# A nanobody against a halobacterial copper-binding protein

The target is a plastocyanin/azurin family copper-binding protein from Halobacteria, possibly one domain of it.

Target sequence: MAQETVKMEEYSFDPVRKTVSPDTAVVWKNVGSASHVVDSVQFHDVADQWQLRTQVLRSGDSAVYEFSEEGIYEYYCGLQGEDMCGVVLVGDVSLSKRLPCE

Starting nanobody (VHH, 120 residues): DVQLVESGGGLVQPGGSLRLSCAASGDVSSLNNMGWYRQAPGKQRELVATIFSLGFTIYADSVKGRFTISRDNAKNTVYLQMNSLRPEDTAVYYCNANPEYTVTEEDGYWGQGTLVTVSS

The predicted pose of the binder on its target:
């Protein structure tokens, strides 16, 4: 299974948009000093419903989600609010609409 | 509740191999990942390897290429194949199982530990 990383910085996910192939594990790594969470959400009707709610991730902590199906998977940091958000684009998909954090 | 039982530890010469097993029982359907940590005398416990429900694996840099984690979902059992063992691999090895997506040693369920000694 392939591995891709999204960094959690003080106020942002880096990158905000992450394209991966199906059967990819995405690792969120907290490289900042503030605590974060990764909470699934559906900002747009074209995005997929999914379920992820991590525990609080302190500095240096990681969370992992294994993506098996093509789709658009939106999320945000529940501690910072929707101004800290992102999307994982699995497979040959695109999101033309803006995220709240863009 | 989840209970974890480790087995397979022992004394082995440098360059040898061991296979650790950890069987999970109880409410195992909620588990997200299972893995192994180790603690040498006077040192902090460290992640060795973890495997997620769909097969993604994480290894400590010190064991990459030598250790292989695997999982039998039907048996709710995780295995650690340890090859090319070195004296610095000597430690108590602990099985860990976690219902959370977080990869930290504070979370989840722990086994009792099994001792691995690598010495001539």
């Amino acid at each position: 299974m392939a591995q891709e990383t999204v960094k959690m910085e003080e106020y942002s996910f880096d990158p905000v948009r992450k394209t991966v192939s199906p059967d990819t594990a995405v690792v969120w790594k907290n490289v900042g000093s503030a605590s974060h969470v990764v909470d699934s959400v559906q900002f747009h009707d074209v995005a997929d419903q999914w379920q992820l709610r991590t525990q609080v991730l302190r500095s240096g902590d990681s969370a992992v989600y294994e993506f098996s199906e093509e789709g658009i998977y939106e999320y945000y940091c529940g501690l910072q609010g929707e101004d800290m958000c992102g999307v994982v684009l699995v497979g040959d998909v695109s999101l033309s609409k803006r995220l709240p954090c863009e | 509740d989840v209970q974890l039982v480790e087995s397979g530890g022992g004394l082995v010469q440098p360059g040898g191999s061991l296979r650790l097993s950890c069987a999970a029982s109880g409410d195992v359907s909620s588990l997200n990942n299972m893995g192994w940590y180790r603690q040498a005398p006077g040192k902090q416990r460290e992640l060795v390897a973890t495997i997620f429900s769909l097969g993604f694996t994480i290894y400590a840099d010190s064991v990459k290429g030598r250790f292989t984690i695997s999982r039998d979902n039907a048996k709710n059992t995780v295995y650690l194949q340890m090859n090319s063992l070195r004296p610095e691999d000597t430690a108590v090895y602990y099985c860990n199982a976690n219902p959370e997506y977080t990869v930290t040693e504070e979370d989840g369920y722990w086994g009792q530990g099994t001792l691995v000694t690598v010495s001539s």

The site comprised the target's D61–E66 strand, the Q51–R58 loop, and a patch around M1, Q3 and A25. The binder met it with CDR2 and CDR3. Numbering is sequential along each chain, not by an antibody scheme. All structures and outcomes here were computed, with no assay behind them.

## The CDR2 and CDR3 contact faces

Step 1 combined F52T, F56A, I58L and E100Y in the starting binder. F52 had rested against target V64 and E66, while F56 covered those residues plus M1, Q3, A25 and V27. Binder I58 grazed target V64, and E100 leaned on target Q55. The set was expected to weaken binding greatly. No reliable complex emerged, and no single mutation could be blamed.

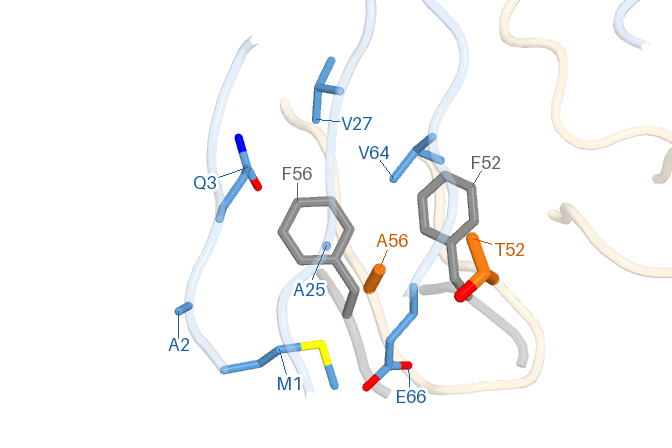
Binder F56A and F52T near target Q3, A25, V64 and E66, with old side chains gray, new ones orange and target residues blue. Here and below, any dashes link polar atoms that lie close in one sampled model; the text goes by what most predictions agree on, which may be fewer bonds.

Step 2 made T102V and T104S in CDR3, where the threonines touched target L57 and D61, respectively. The variant lost predicted affinity. V102 reached target Q55 as well as L57, S104 only brushed target R58 and D61, and binder D107 gained a salt bridge to R58. These contacts did not clearly explain the loss.

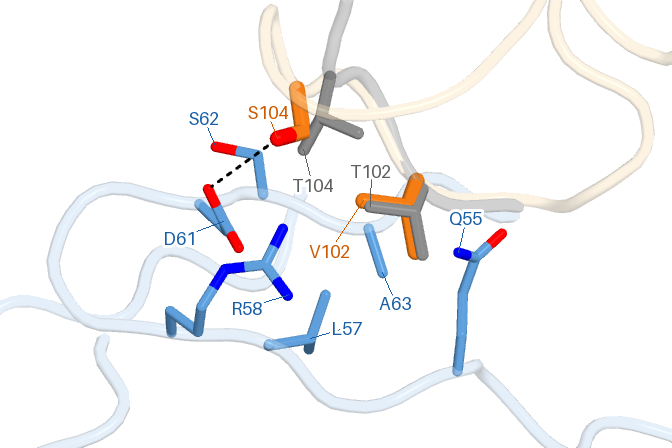
Binder T102V and T104S near target Q55, L57, R58 and D61.

Step 3 introduced F52K and F56H, replacing both CDR2 phenylalanines over target V64 and E66. The predicted effect was that binding got much weaker, and the binder could not be placed with confidence. More polar side chains may have suited the greasy surface around target V64 poorly.

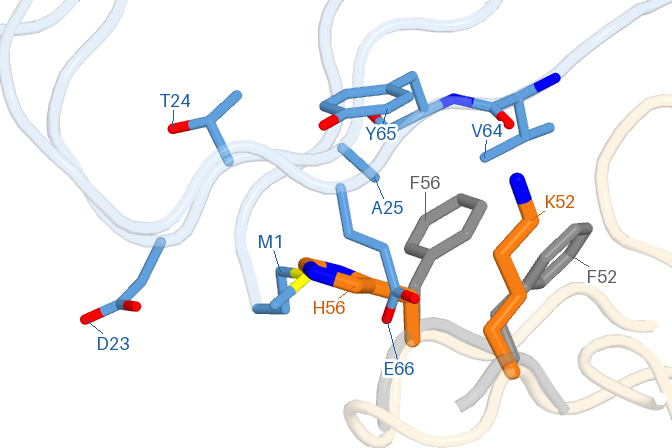
Binder F56H and F52K, laid onto the earlier pose, near target A25, V64 and E66.

Step 4 made F52L alone, at the same contact with target V64 and E66. The modelled effect on binding was strongly detrimental, again leaving no dependable pose. Leucine is hydrophobic too, so the size and flat face of the ring probably mattered.

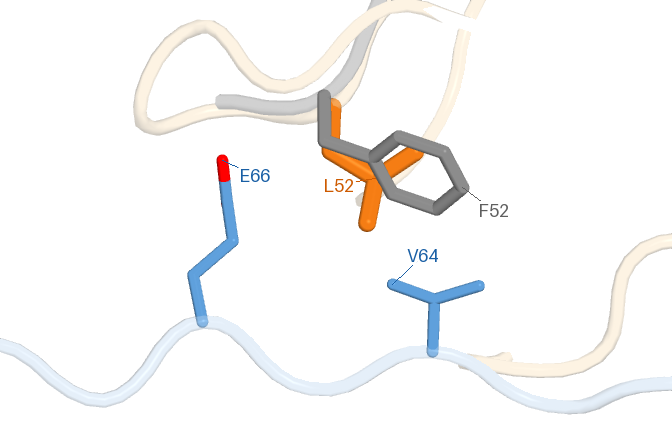
Binder F52L beside target V64 and E66.

Step 5 combined L54F, E100G, V103R and D107I. Binder L54 lay against target E66 and hydrogen-bonded to it through its backbone, and V103 paired backbones with target S62. Binder E100 and, faintly, D107 touched target Q55. The combination appeared highly detrimental to predicted binding. With no trustworthy structure, the cause remained open.

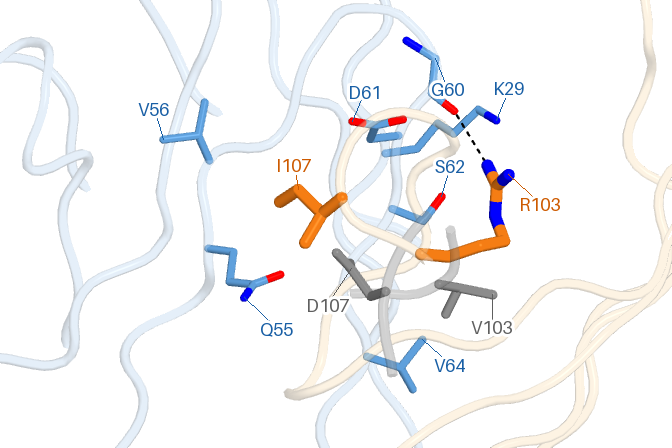
Binder V103R and D107I near target Q55, D61 and S62.

Step 6 paired F56A with E100Y, changing the broad CDR2 contact with the target's M1, Q3 and A25 patch and the CDR3 contact with target Q55. Predicted affinity went up sharply, and this became the current lead. A56 kept the backbone bond to target E66, and Y100 lay against Q55. Binder L54 now reached target M1, and T57 hydrogen-bonded to target Q3.

Removing the bulky ring may have let CDR2 settle closer, while tyrosine offered Q55 a broader surface, but their contributions were not separated. Both had been present in step 1, so F52T, I58L or the two together accounted for that result.

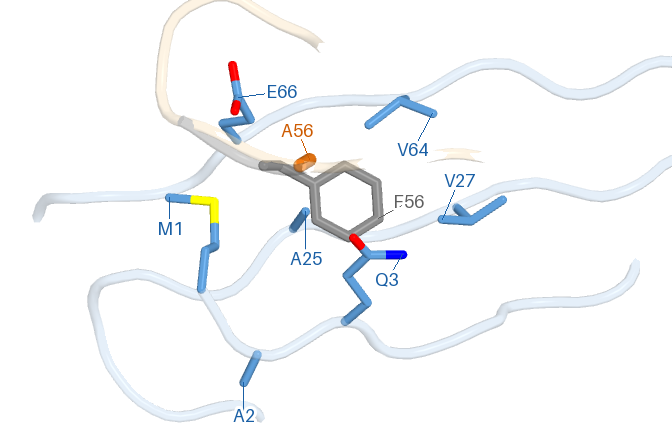
Binder F56A near target M1, Q3, A25, V27, V64 and E66.

## CDR1 and the neighboring loops

Step 7 made N33F, at a CDR1 position with no steady target contact. It was expected to improve binding and became the current lead. F33 made no steady contact either, but binder S53 gained a hydrogen bond to target E66 and T102 gained contact with target Q55, while I58 lost target V27. The effect was probably indirect, perhaps through support of the adjacent loops.

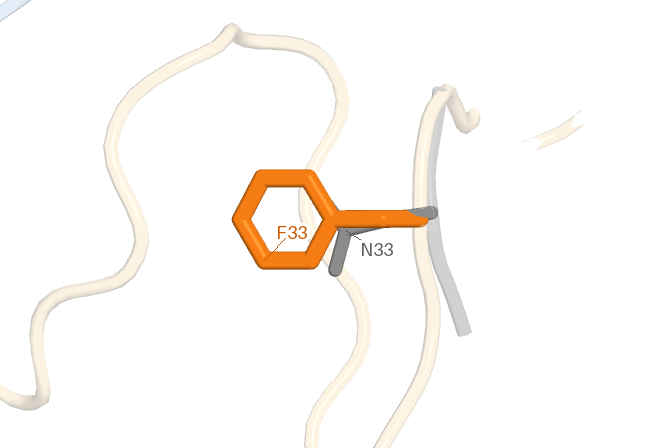
Binder N33F, with no target residue close enough to be drawn.

Step 8 combined F33N, A56F, I58D and Y100E. In the current lead, F33 stood clear of the target, while A56, I58 and Y100 touched target E66, V64 and Q55, respectively. The variant lost much of its computed affinity and had no convincing pose. It undid every accepted mutation and put a charge beside hydrophobic V64, and either could have contributed.

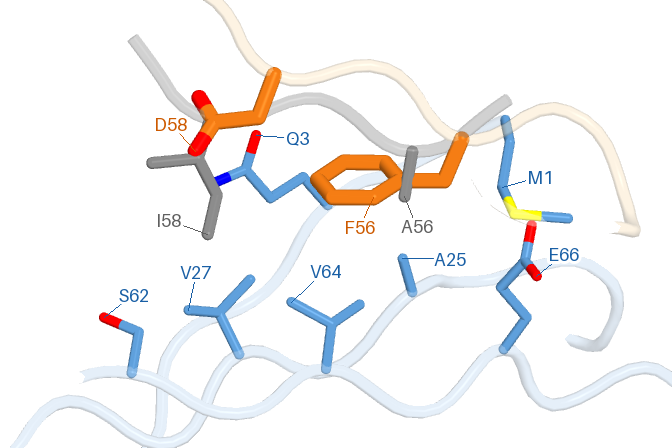
Binder A56F and I58D near target Q3, A25, V27, V64 and E66.

## The target strand around V64, Y65 and E66

Step 9 made Y101W. The binder's tyrosine nestled against target L52 and Y65 and paired backbones with V64. The predicted effect was weaker binding. Tryptophan kept the backbone bond and the L52 contact but traded target Y65 for R53 and T54, suggesting that the larger ring fitted less well against the strand.

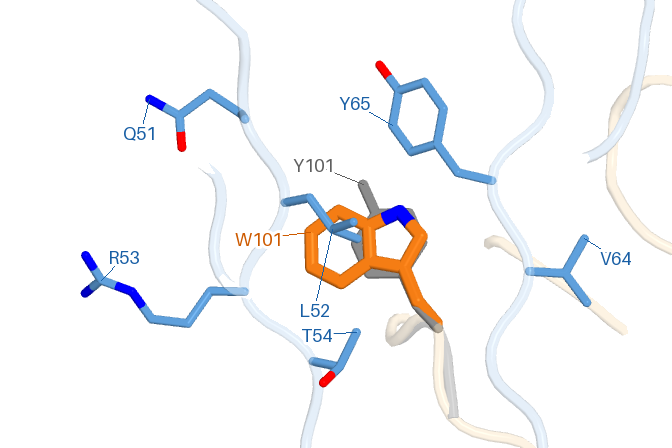
Binder Y101W near target L52, R53, T54, V64 and Y65.

Step 10 made L54F, where the binder's leucine touched target M1 and E66 and bonded to E66 through its backbone. The predicted effect on binding was strongly detrimental. F54 additionally reached target A25 and V64, but hydrogen bonds to E66 disappeared at binder positions 53 through 56. The ring apparently gained surface at the cost of the loop's hold on that glutamate.

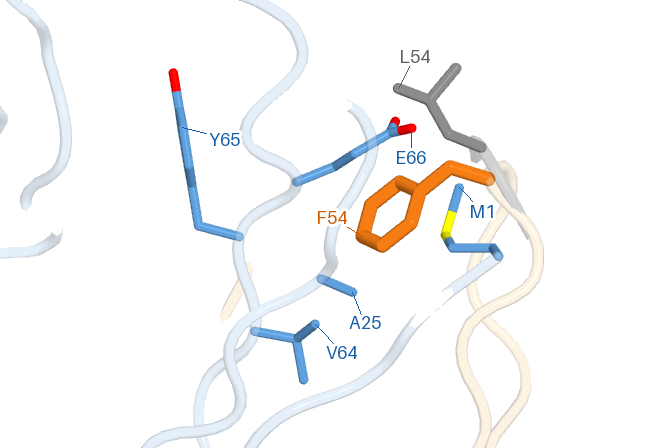
Binder L54F near target M1, A25, V64 and E66.

Step 11 paired G55K with T102S. Binder G55 bonded through its backbone to target E66, while T102 bonded to the backbone of target Q55 and touched Q55 and L57. The pair appeared very detrimental to modelled binding. Both hydrogen bonds survived, but serine lost the packing against Q55 and L57. The missing methyl group could have been responsible, as could strain from replacing a loop glycine.

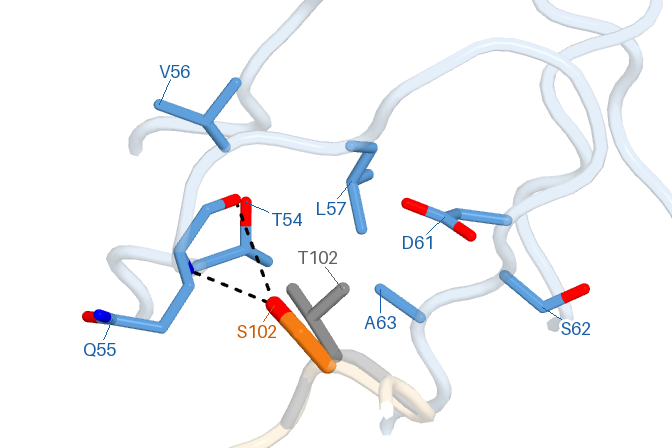
Binder T102S near target Q55 and L57.

Step 12 combined T57I, I58V, Y101R and T104I. Binder T57 had a backbone bond to target Q3, I58 touched target V64, Y101 sat against target L52 and Y65, and T104 had no steady partner. Predicted affinity went down steeply, and no credible complex formed. Losing the aromatic ring at 101 was a plausible cause, though it was not isolated.

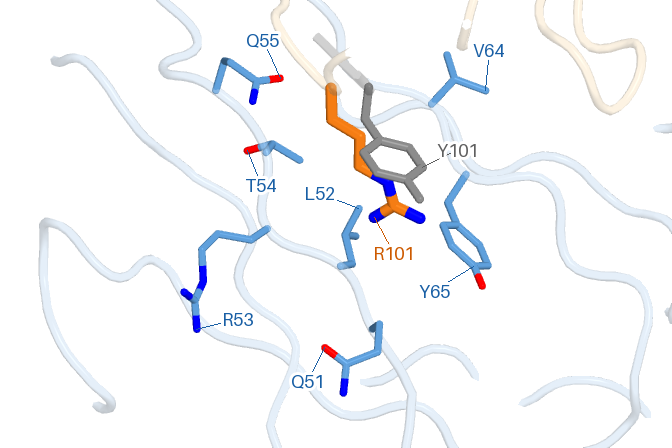
Binder Y101R, laid onto the earlier pose, near target L52, V64 and Y65.

Step 13 made A56T, where the binder's alanine touched target E66 and gave it a backbone hydrogen bond. This was expected to weaken binding. Threonine kept that bond, added another to E66, and reached target Q3 and A25. The extra contacts did not account for the decline, but a branched side chain may have crowded the loop.

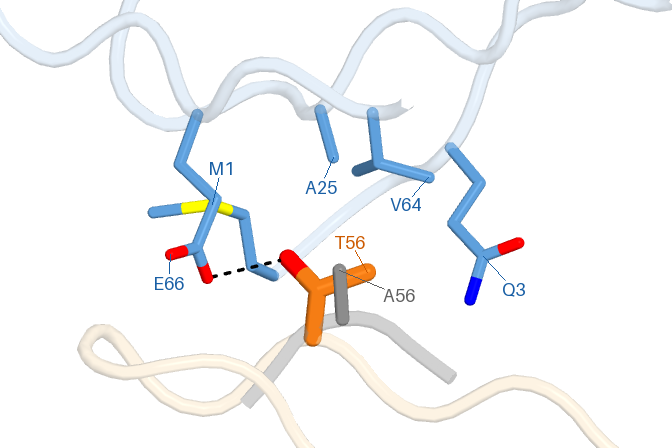
Binder A56T near target Q3, A25 and E66.

## The target's Q55–D61 stretch and the CDR2 loop

Step 14 combined S53K, T104S, E106R and D107Y. Binder S53 hydrogen-bonded to target E66, T104 had no steady contact, E106 formed a salt bridge with target R58, and D107 skimmed target Q55. The variant gained predicted affinity and became the current lead.

R106 formed a salt bridge with target D61 and lay against R58 despite their like charges. Y107 covered target Q55, and both R106 and Y107 bonded to the backbone of target V56. K53 held target E66 through its backbone, and S104 grazed D61. Binder N98 gained a bond to target Q55, while L54 lost target M1. The richer CDR3 network probably helped, though no mutation was tested alone.

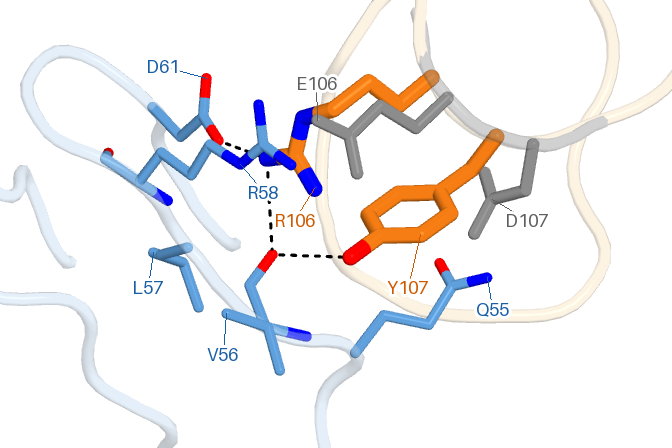
Binder E106R and D107Y near target Q55, V56, R58 and D61.

Step 15 paired F52M with A56S. Both original binder residues touched target E66, and F52 also covered V64. The modelled effect was that binding got far weaker. M52 kept the same partners, S56 added a bond to E66, and binder F33 and L54 reached target V64 and M1, respectively. However, binder K53 and G55 lost their backbone bonds to E66, and N98 lost its bond to target Q55. As in step 10, a disturbed hold on E66 may have outweighed the new contacts.

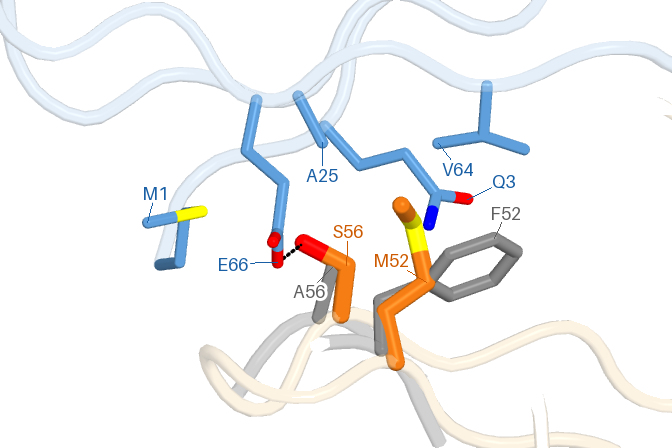
Binder A56S and F52M near target V64 and E66.

Step 16 combined F33N, K53S, T57I and I58L. Binder F33 had no steady contact, K53 and T57 made backbone bonds to target E66 and Q3, respectively, and I58 lightly touched target V64. The computed effect on binding was detrimental. L58 sat more firmly against V64, but S53 and I57 kept only glancing contacts, N33 made no steady one, and binder N98 lost its bond to target Q55. The lost bonds and the reversal of step 7 were both plausible causes.

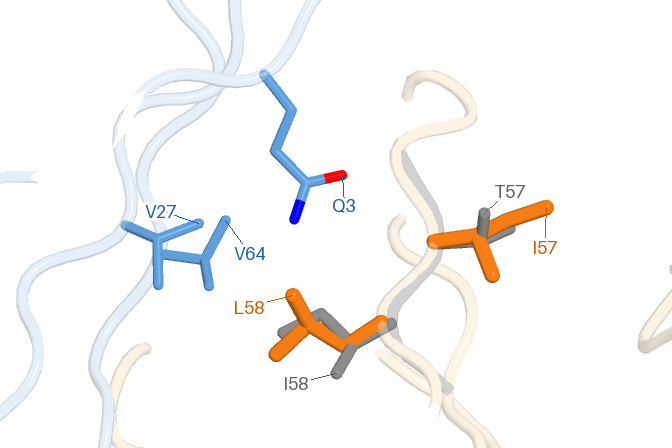
Binder I58L and T57I near target Q3, V27 and V64.

Step 17 combined F52L, I58E, S104K and R106Y. Binder F52 covered target V64 and E66, I58 and S104 brushed target V64 and D61, respectively, and R106 engaged target V56, R58 and D61. The set appeared severely detrimental to predicted binding and gave no reliable pose. F52L had done likewise alone in step 4, so little could be inferred about the others.

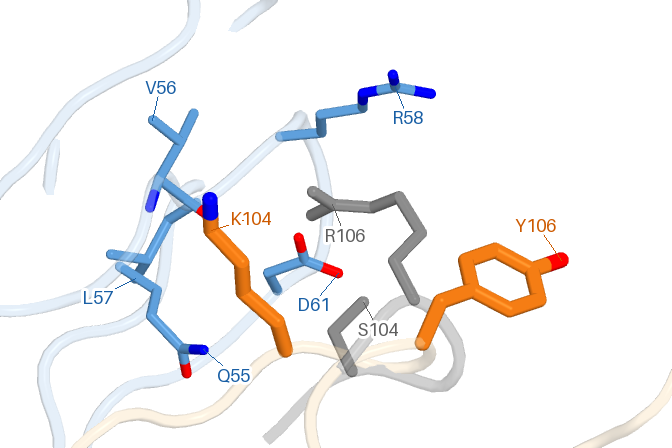
Binder R106Y and S104K, laid onto the earlier pose, near target V56, R58 and D61.

## The whole interface

The best design came from step 14 and carried N33F, S53K, F56A, E100Y, T104S, E106R and D107Y. Its interface was modelled confidently, and its predicted binding was far stronger than at the start.

Final sequence: DVQLVESGGGLVQPGGSLRLSCAASGDVSSLNFMGWYRQAPGKQRELVATIFKLGATIYADSVKGRFTISRDNAKNTVYLQMNSLRPEDTAVYYCNANPYYTVSERYGYWGQGTLVTVSS

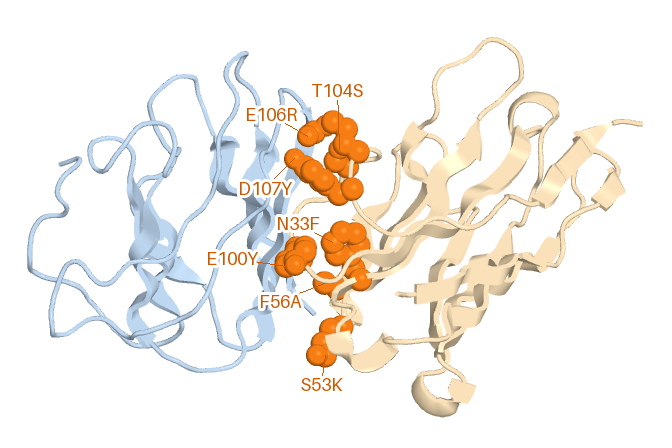
The final complex, with the target pale blue, the binder pale orange and side chains that differ from the start as orange spheres.

The predictions favored a CDR2 loop that held target E66 with backbone hydrogen bonds from binder positions 53–56 and reached target Q3 through T57. That arrangement went with phenylalanine at 52 over target V64, leucine at 54, glycine at 55 and a small alanine at 56. Phenylalanine at binder position 33 seemed to help indirectly.

In CDR3, they favored backbone pairing of Y101 and V103 with target V64 and S62, with the Y101 ring against target L52 and Y65 and T102 against Q55 and L57. Tyrosines at 100 and 107 beside target Q55, and arginine at 106 near target D61, were favored as parts of combinations.

Every variant that replaced binder F52 had much weaker predicted binding. The predictions also argued against a ring at binder position 54, threonine at 56 and tryptophan at 101, and against adding contacts at the expense of the backbone bonds to target E66.